# Side-chain preferences of a minibinder against DksA

A leucine set among arginines and an aspartate is the most distinctive residue of the site considered here, a largely helical surface of the RNA polymerase-binding transcription factor DksA from Pseudomonadota. A 94-residue minibinder was edited against this target in steps, each made on the running best and compared with it. All structures and binding outcomes were computed predictions, with no experimental measurement behind them.

Target sequence: MATKSSKTTPNAANDGTLLSEEQILKMSEKDYMNPAQLAFFKDRLQQLEKDLLKNADETTEHLRETVLVPDPADRATIEEEHALELRTRDRERKLLKKVQQSIASIDSGDYGWCEETGEPIGIPRLLARPTATLSLEAQQRRELKQKLYGD

Starting binder sequence: SDEAVEDFAEYVMEEFNILLDIVKEEFEKGLGDPKEIVRNAKALFRLIVRRLIDDALEQSPEEERPELRKILEELGEQFIEEGDKEFDKALAAQ

This is the structural model for those sequences.
Amino acid sequence: MATKSSKTTPNAANDGTLLSEEQILKMSEKDYMNPAQLAFFKDRLQQLEKDLLKNADETTEHLRETVLVPDPADRATIEEEHALELRTRDRERKLLKKVQQSIASIDSGDYGWCEETGEPIGIPRLLARPTATLSLEAQQRRELKQKLYGD
Amino acid sequence: SDEAVEDFAEYVMEEFNILLDIVKEEFEKGLGDPKEIVRNAKALFRLIVRRLIDDALEQSPEEERPELRKILEELGEQFIEEGDKEFDKALAAQ
């Protein structure tokens, strides 16, 4: 290891503070949700949160412009442009809520464990969907139950 | 479902509060005619409610959509009536 011997001054080098996805995937089951894995996912979730909040600020500025438009003909054009933004805002709002809940679960010690069964959700699933709260098996069981009984 | 209705109500309130804040900020800046600003805000809020209904229906099973639409359209009209009153209150305070 070519890292410096100083443990008291962490750096941002790829081999220093946070593990890579490859390193996370190679860790044993006994390491599941240890501090290094939790730090990895917390960093990823916090970055996603920042991006979602920035997008929300940008779309709010577009709403402001719409409020100031005086011409009815321009409103029809604005309605078309706004339809895409509203769909995006709705999708990102739901994701932001899930991201914030996931960050809170890291802080409470519950992150990474299926909320229905208590089993691990699994590193590969969390890398693809860091906001998952159910194992794939529990998710599939819930979806089958919904198809059979409806909601 | 009950989750879809609750999510809808939450999203409508979030968008309404953002829109109302924008209206009040523009009143303070003096950037336009307050009556026009409120008229535009009311029209935009109706568009927002319609789109949020469509998004909720799109995310729901097809079998549930007719009943869900009826519930959301009724709730949306209530939000629009309350929103119009709040916009008019903000205008009257000018």

## Helices 1 and 2 of the binder

With N40D swapped in, the design ended up a weaker predicted binder than the start. The edit gave an amide position on helix 2 a negative charge. Neither design could be placed reliably on DksA, so contacts offered no explanation.

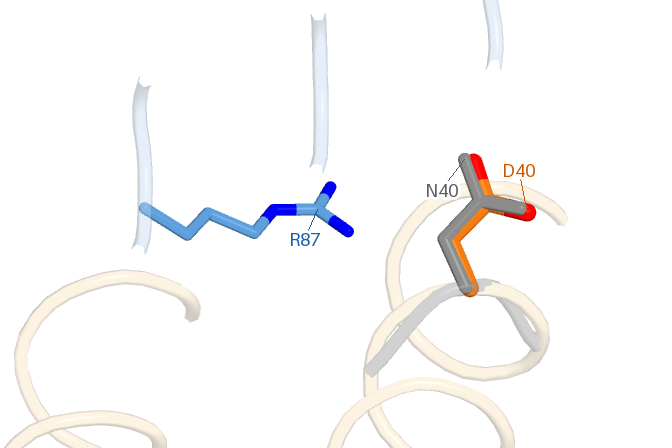
N40D is shown near target Arg87, with the old binder laid onto the new pose, the old side chain gray, the new one orange and target residues blue. Each close-up shows one of several predicted models, with close polar atoms joined by dashes; a bond that most other predictions lack is treated as absent in the text.

The I18S/N40W change hurt predicted binding. It put a small polar residue on helix 1 and a bulky aromatic on helix 2, but the pose stayed uncertain and their effects could not be separated.

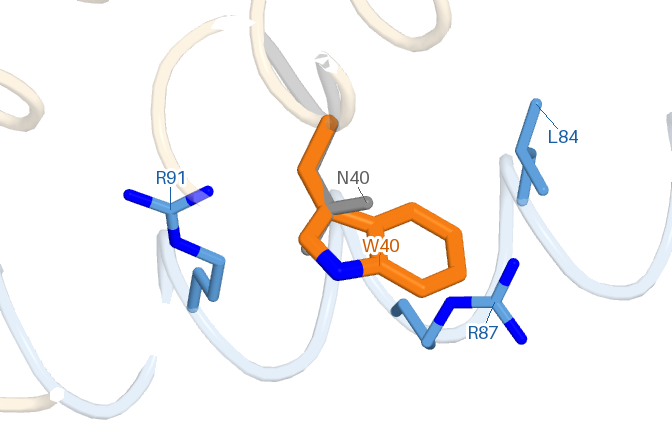
N40W is shown with target Leu84, Arg87 and Arg91, the old binder overlaid on the new pose.

The L19F variant's modelled engagement with the target likely faded. This step enlarged a hydrophobic side chain on helix 1, again without yielding a dependable complex to interpret.

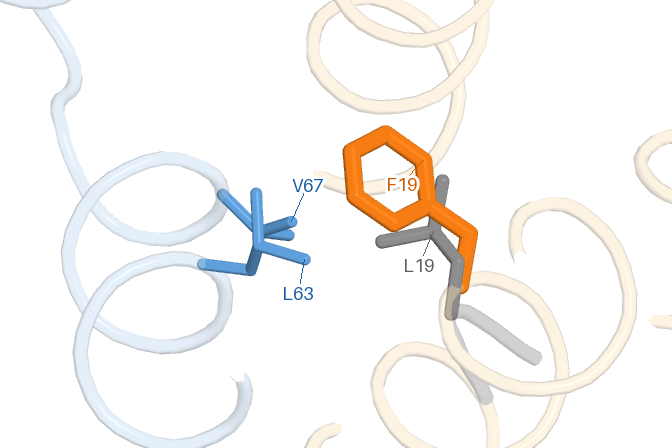
L19F is shown with target Leu63 and Val67.

When I37E/R51E was engineered in, the target was predicted to find the binder a looser partner. Both edits made helix 2 more acidic, though the binding geometry remained unresolved. The start was still the running best.

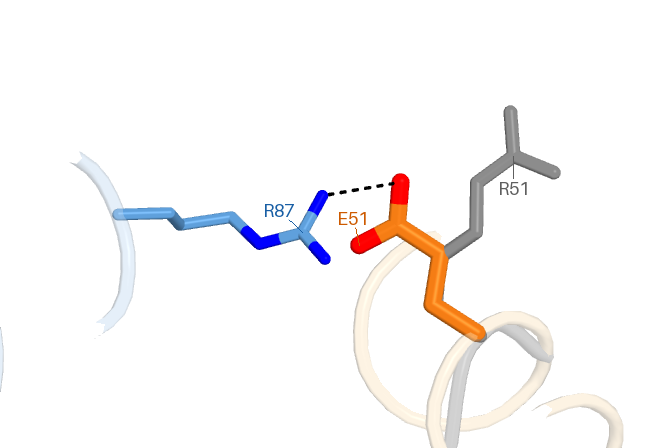
R51E is shown with target Arg87, the old binder overlaid on the new pose.

## The surface around target Leu86

The E26G/D55I variant was set against the running best, and its predicted binding was judged far better. A credible pose now appeared, in which binder Ile55 on helix 2 rested against target Leu86, Arg87 and Asp90, while Gly26 on helix 1 only grazed target Leu68. Isoleucine could plausibly cover the leucine and the aliphatic portions of its neighbours, where an aspartate would have faced the like charge of Asp90. Neither edit was tested alone, and both were carried forward.

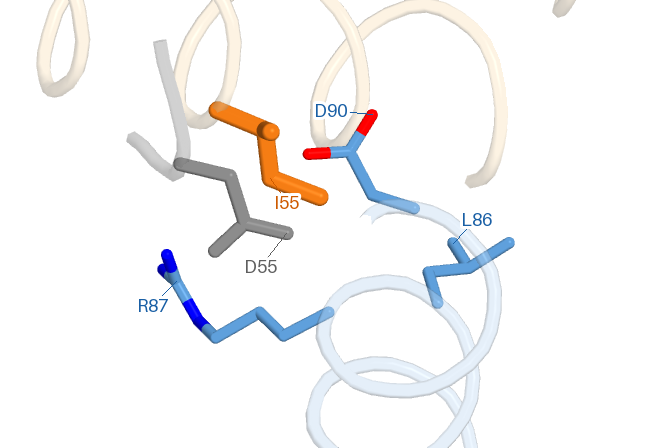
D55I is shown with target Leu86, Arg87 and Asp90.

Swapping in E15W left predicted binding about level with the running best. Binder Glu15 on helix 1 had lain against target Leu86 and formed a salt bridge with Arg89. Tryptophan gave up the bridge and spread across target Thr59, Leu63, Leu86 and Arg89, while binder Tyr11, Ile18 and Ile48 lost packing against Leu86, Leu63 and His82, respectively. Gains and losses may have cancelled, and the edit was not kept.

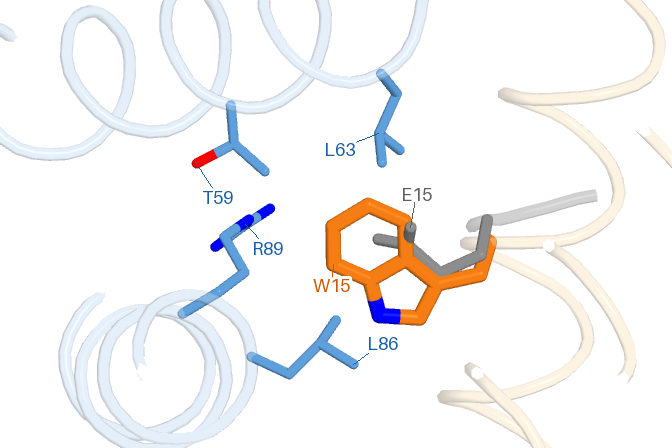
E15W is shown with target Thr59, Leu63, Leu86 and Arg89.

## The regions near target Arg64 and Asp90

The I22M/Q59R change was computed to hurt binding. Binder Ile22 on helix 1 had nestled among target Leu63, Arg64, Val67 and Leu68, whereas methionine reached Thr60 and left Val67 and Leu68. On helix 2, Gln59 had hydrogen-bonded to target Asp90 and Lys94; arginine paired with Asp90 but brought positive charge close to Lys94. Binder Leu19 gained contact with target Val67 as Asn40 lost it, and Ile18 left target Leu63. Either disturbed packing or repulsion could have accounted for the decline.

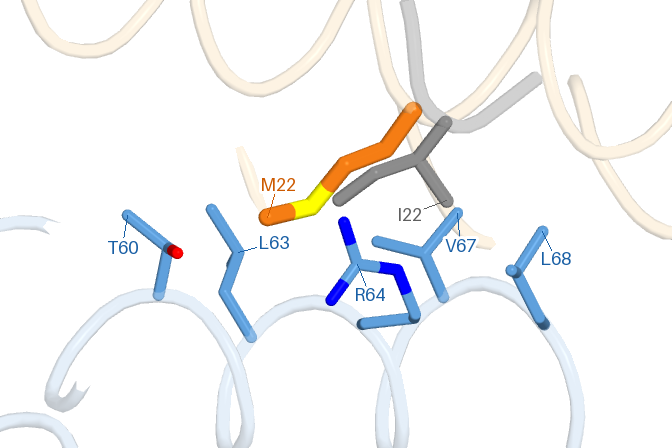
I22M is shown with target Thr60, Leu63, Arg64, Val67 and Leu68.

The I22R/Q59D variant's predicted engagement likely remained steady. Binder Arg22 retained packing against target Arg64 and Leu68 and hydrogen-bonded to the Arg64 backbone, but relinquished Leu63 and Val67, and binder Glu25 lost its salt bridge to Arg64. Binder Asp59 paired with target Arg87 and Lys94 at the cost of approaching Asp90. The exchanges appeared to balance, and neither edit was retained.

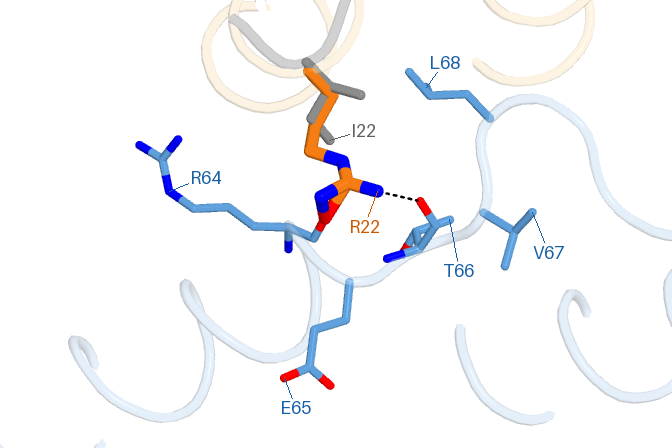
I22R is shown with target Arg64 through Leu68, the old binder overlaid on the new pose.

With I55Y engineered in, the target was expected to find the binder a far looser partner. Tyrosine touched target Leu86, Arg87 and Asp90 as isoleucine had, and even added a hydrogen bond to Asp90. However, binder Tyr11 lost its packing and backbone hydrogen bond at Leu86, and the salt bridge to target Arg93 passed from binder Asp7 to Glu15. The larger ring may have displaced helix 1, a cost that one local bond would not repay. Ile55 stayed.

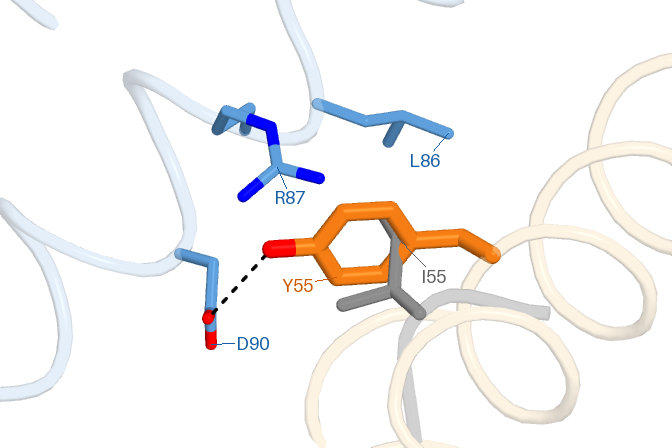
I55Y is shown with target Leu86, Arg87 and Asp90.

## Binder positions facing target Val67 to Arg93

Compared with the running best, N40R/R51I was judged better in predicted binding. Binder Arg40 preserved the asparagine's hydrogen bond to the target Val67 backbone and its packing against Val67 and Pro70. Further along helix 2, Ile51 kept the arginine's contacts with target Ala83 and Leu86 and added His82. Binder Leu44 and Leu47 also reached His82, although Ile48 left it and Ile18 left target Leu63. Fuller hydrophobic cover of the histidine was a plausible cause, but credit belonged to the pair, which joined the running best.

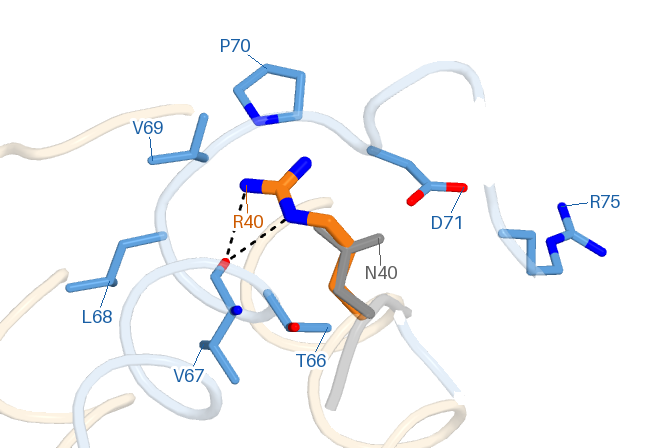
N40R is shown with target Thr66 through Asp71 and Arg75.

Swapping in Y11V/I18Q produced a weaker predicted binder. Tyr11 on helix 1 had hydrogen-bonded to the backbone of target Leu86 and Asp90 and lain against those residues, Arg89 and Arg93. The short valine reached only Arg93. Binder Gln18 exchanged isoleucine's contact with target Thr60 for a hydrogen bond to Arg89, and Leu52 withdrew from target Leu86. Losing the tyrosine's ring and hydroxyl seemed a likely cost, though it was not isolated.

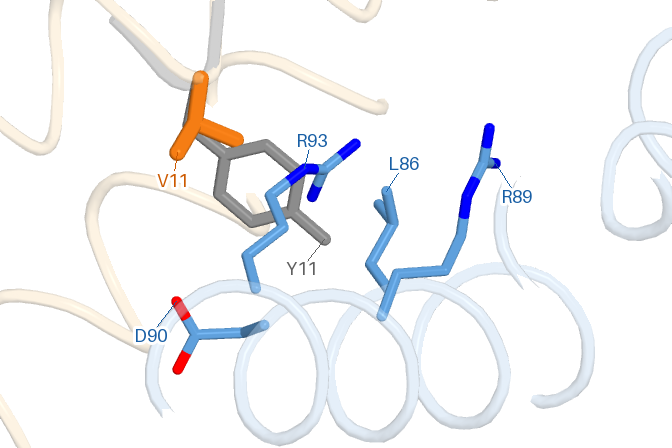
Y11V is shown with target Leu86, Arg89, Asp90 and Arg93.

The N17G/R50K change was roughly neutral for modelled binding and was not adopted. Position 17 on helix 1 made no persistent target contact as either residue. On helix 2, Lys50 dropped the arginine's salt bridge to target Glu79, suggesting that this pairing contributed little.

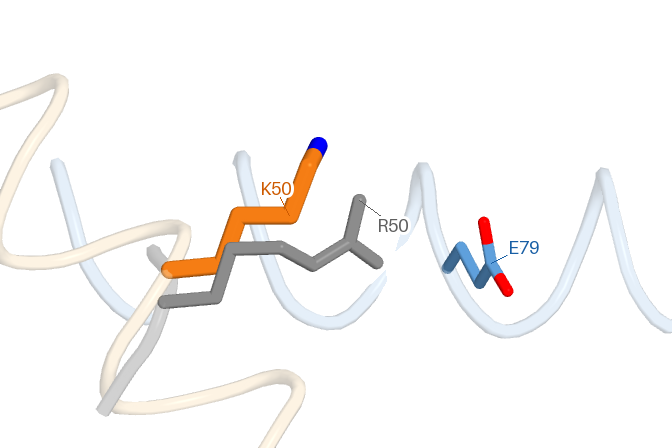
R50K is shown with target Glu79.

## Helix 1 beside target Leu86 and Arg89

The E15L variant's computed engagement with the target likely intensified. Binder Leu15 stayed against target Leu86 but could not form the glutamate's salt bridge with Arg89, which binder Glu14 took over by leaving target Arg93. Binder Asp7 also lost its bridge to target Lys97, and Tyr11 its packing against Leu86. A compact nonpolar side chain apparently suited Leu86, while a neighbouring acid could satisfy the arginine. The edit was carried forward.

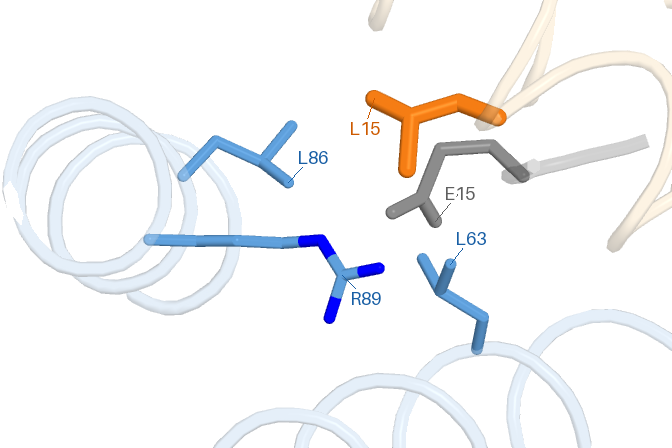
E15L is shown with target Leu63, Leu86 and Arg89.

Once S1A/L15Q was engineered in, the binder became a looser predicted partner. The terminal Ser1 had merely brushed target Asp151, and alanine made no lasting contact. Binder Gln15 still touched target Leu86, and the contacts that Asp7, Tyr11 and Glu14 had lost in the previous step returned. Their recovery was not enough, which suggested that nonpolar character at position 15 mattered more, although an effect of S1A could not be excluded.

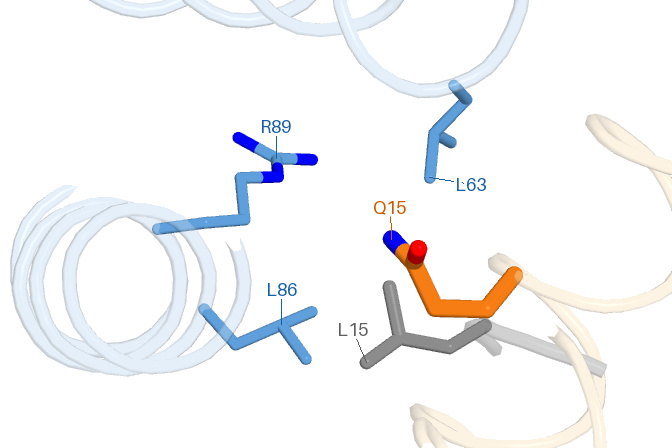
L15Q is shown with target Leu63, Leu86 and Arg89.

## The aliphatic face of helix 2

The I51L/E64Q variant was weighed against the running best, and its predicted binding was judged about equivalent. Binder Leu51 met target His82, Ala83 and Leu86 just as isoleucine had. On helix 3, position 64 traded a glancing contact with target Gly150 for one with Asp151. Either aliphatic isomer seemed acceptable at position 51, and the running best stood.

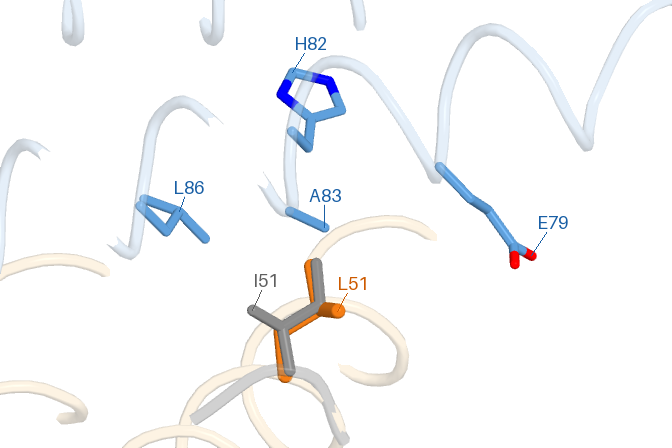
I51L is shown with target Glu79, His82, Ala83 and Leu86.

With I48W/I55E swapped in, the design ended up a weaker binder in the prediction. Binder Ile48 had only skimmed target Leu63 and Leu86; tryptophan pressed against both and His82, to which it also hydrogen-bonded. Binder Glu55 kept only Arg87 of isoleucine's packing partners and placed negative charge beside target Asp90. Binder Ile37, Arg40 and Ala41 lost packing around target Val67 and Leu68, although Asp7, Leu44 and Leu52 gained contacts. Repulsion at position 55, crowding at position 48, or both may have been responsible.

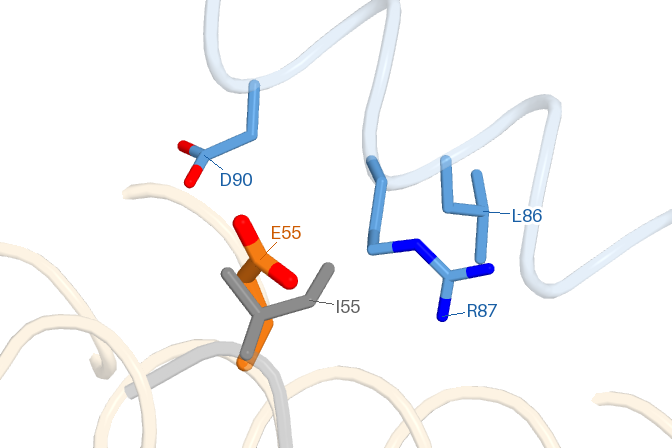
I55E is shown with target Leu86, Arg87 and Asp90.

The I37L/D54E change was approximately neutral for predicted binding. Binder position 37 still leaned on target Leu68, position 54 remained at the fringe of target Arg87, and Leu52 gained contact with target Leu86. These conservative edits preserved the local chemistry and were not kept.

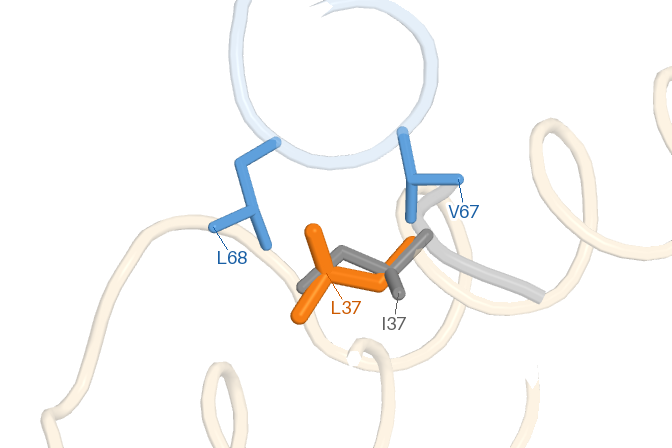
I37L is shown with target Val67 and Leu68.

## The interface as a whole

The best design overall was E15L/E26G/N40R/R51I/D55I, which ranked far above the start in predicted binding and had a confidently modelled interface.

Final binder sequence: SDEAVEDFAEYVMELFNILLDIVKEGFEKGLGDPKEIVRRAKALFRLIVRILIDIALEQSPEEERPELRKILEELGEQFIEEGDKEFDKALAAQ

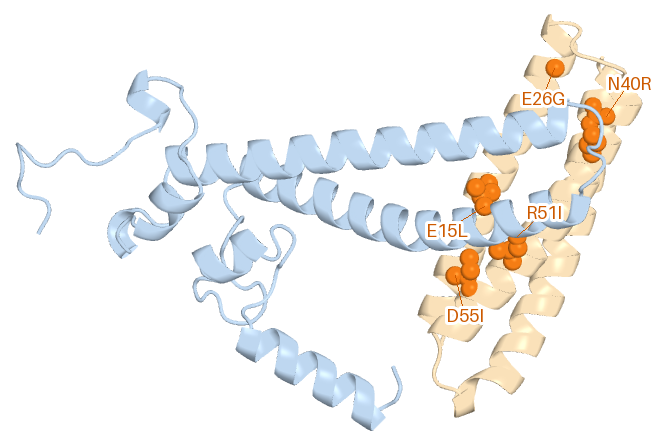
The whole final complex is shown with the target pale blue, the binder pale orange and the side chains that differ from the start as orange spheres.

The predictions favoured medium-sized aliphatic side chains around target Leu86: leucine at binder position 15, isoleucine or leucine at 51, and isoleucine at 55. Single edits supported the choices at 15 and 55, whereas the evidence at 51 came from pairs. Beside this cluster, binder Tyr11 supplied an aromatic surface and hydrogen bonds to the target backbone. A second hydrophobic patch, formed by target Leu63, Val67 and Leu68, was covered by binder Leu19, Ile22, Ile37, Ala41 and Leu44, with Arg40 bonding to the Val67 backbone.

Around these patches, the preferred model set binder Asp7, Glu10, Glu14, Glu25 and Glu58 against the target's arginines and lysines, and neutral Gln59 between target Asp90 and Lys94, although individual salt bridges often appeared expendable. The predictions argued against tyrosine at position 55 and, less directly, against an acid there, a polar residue at 15 or a small one at 11. Extra contacts from bulkier side chains brought no predicted benefit where neighbouring residues lost their own hold on the target.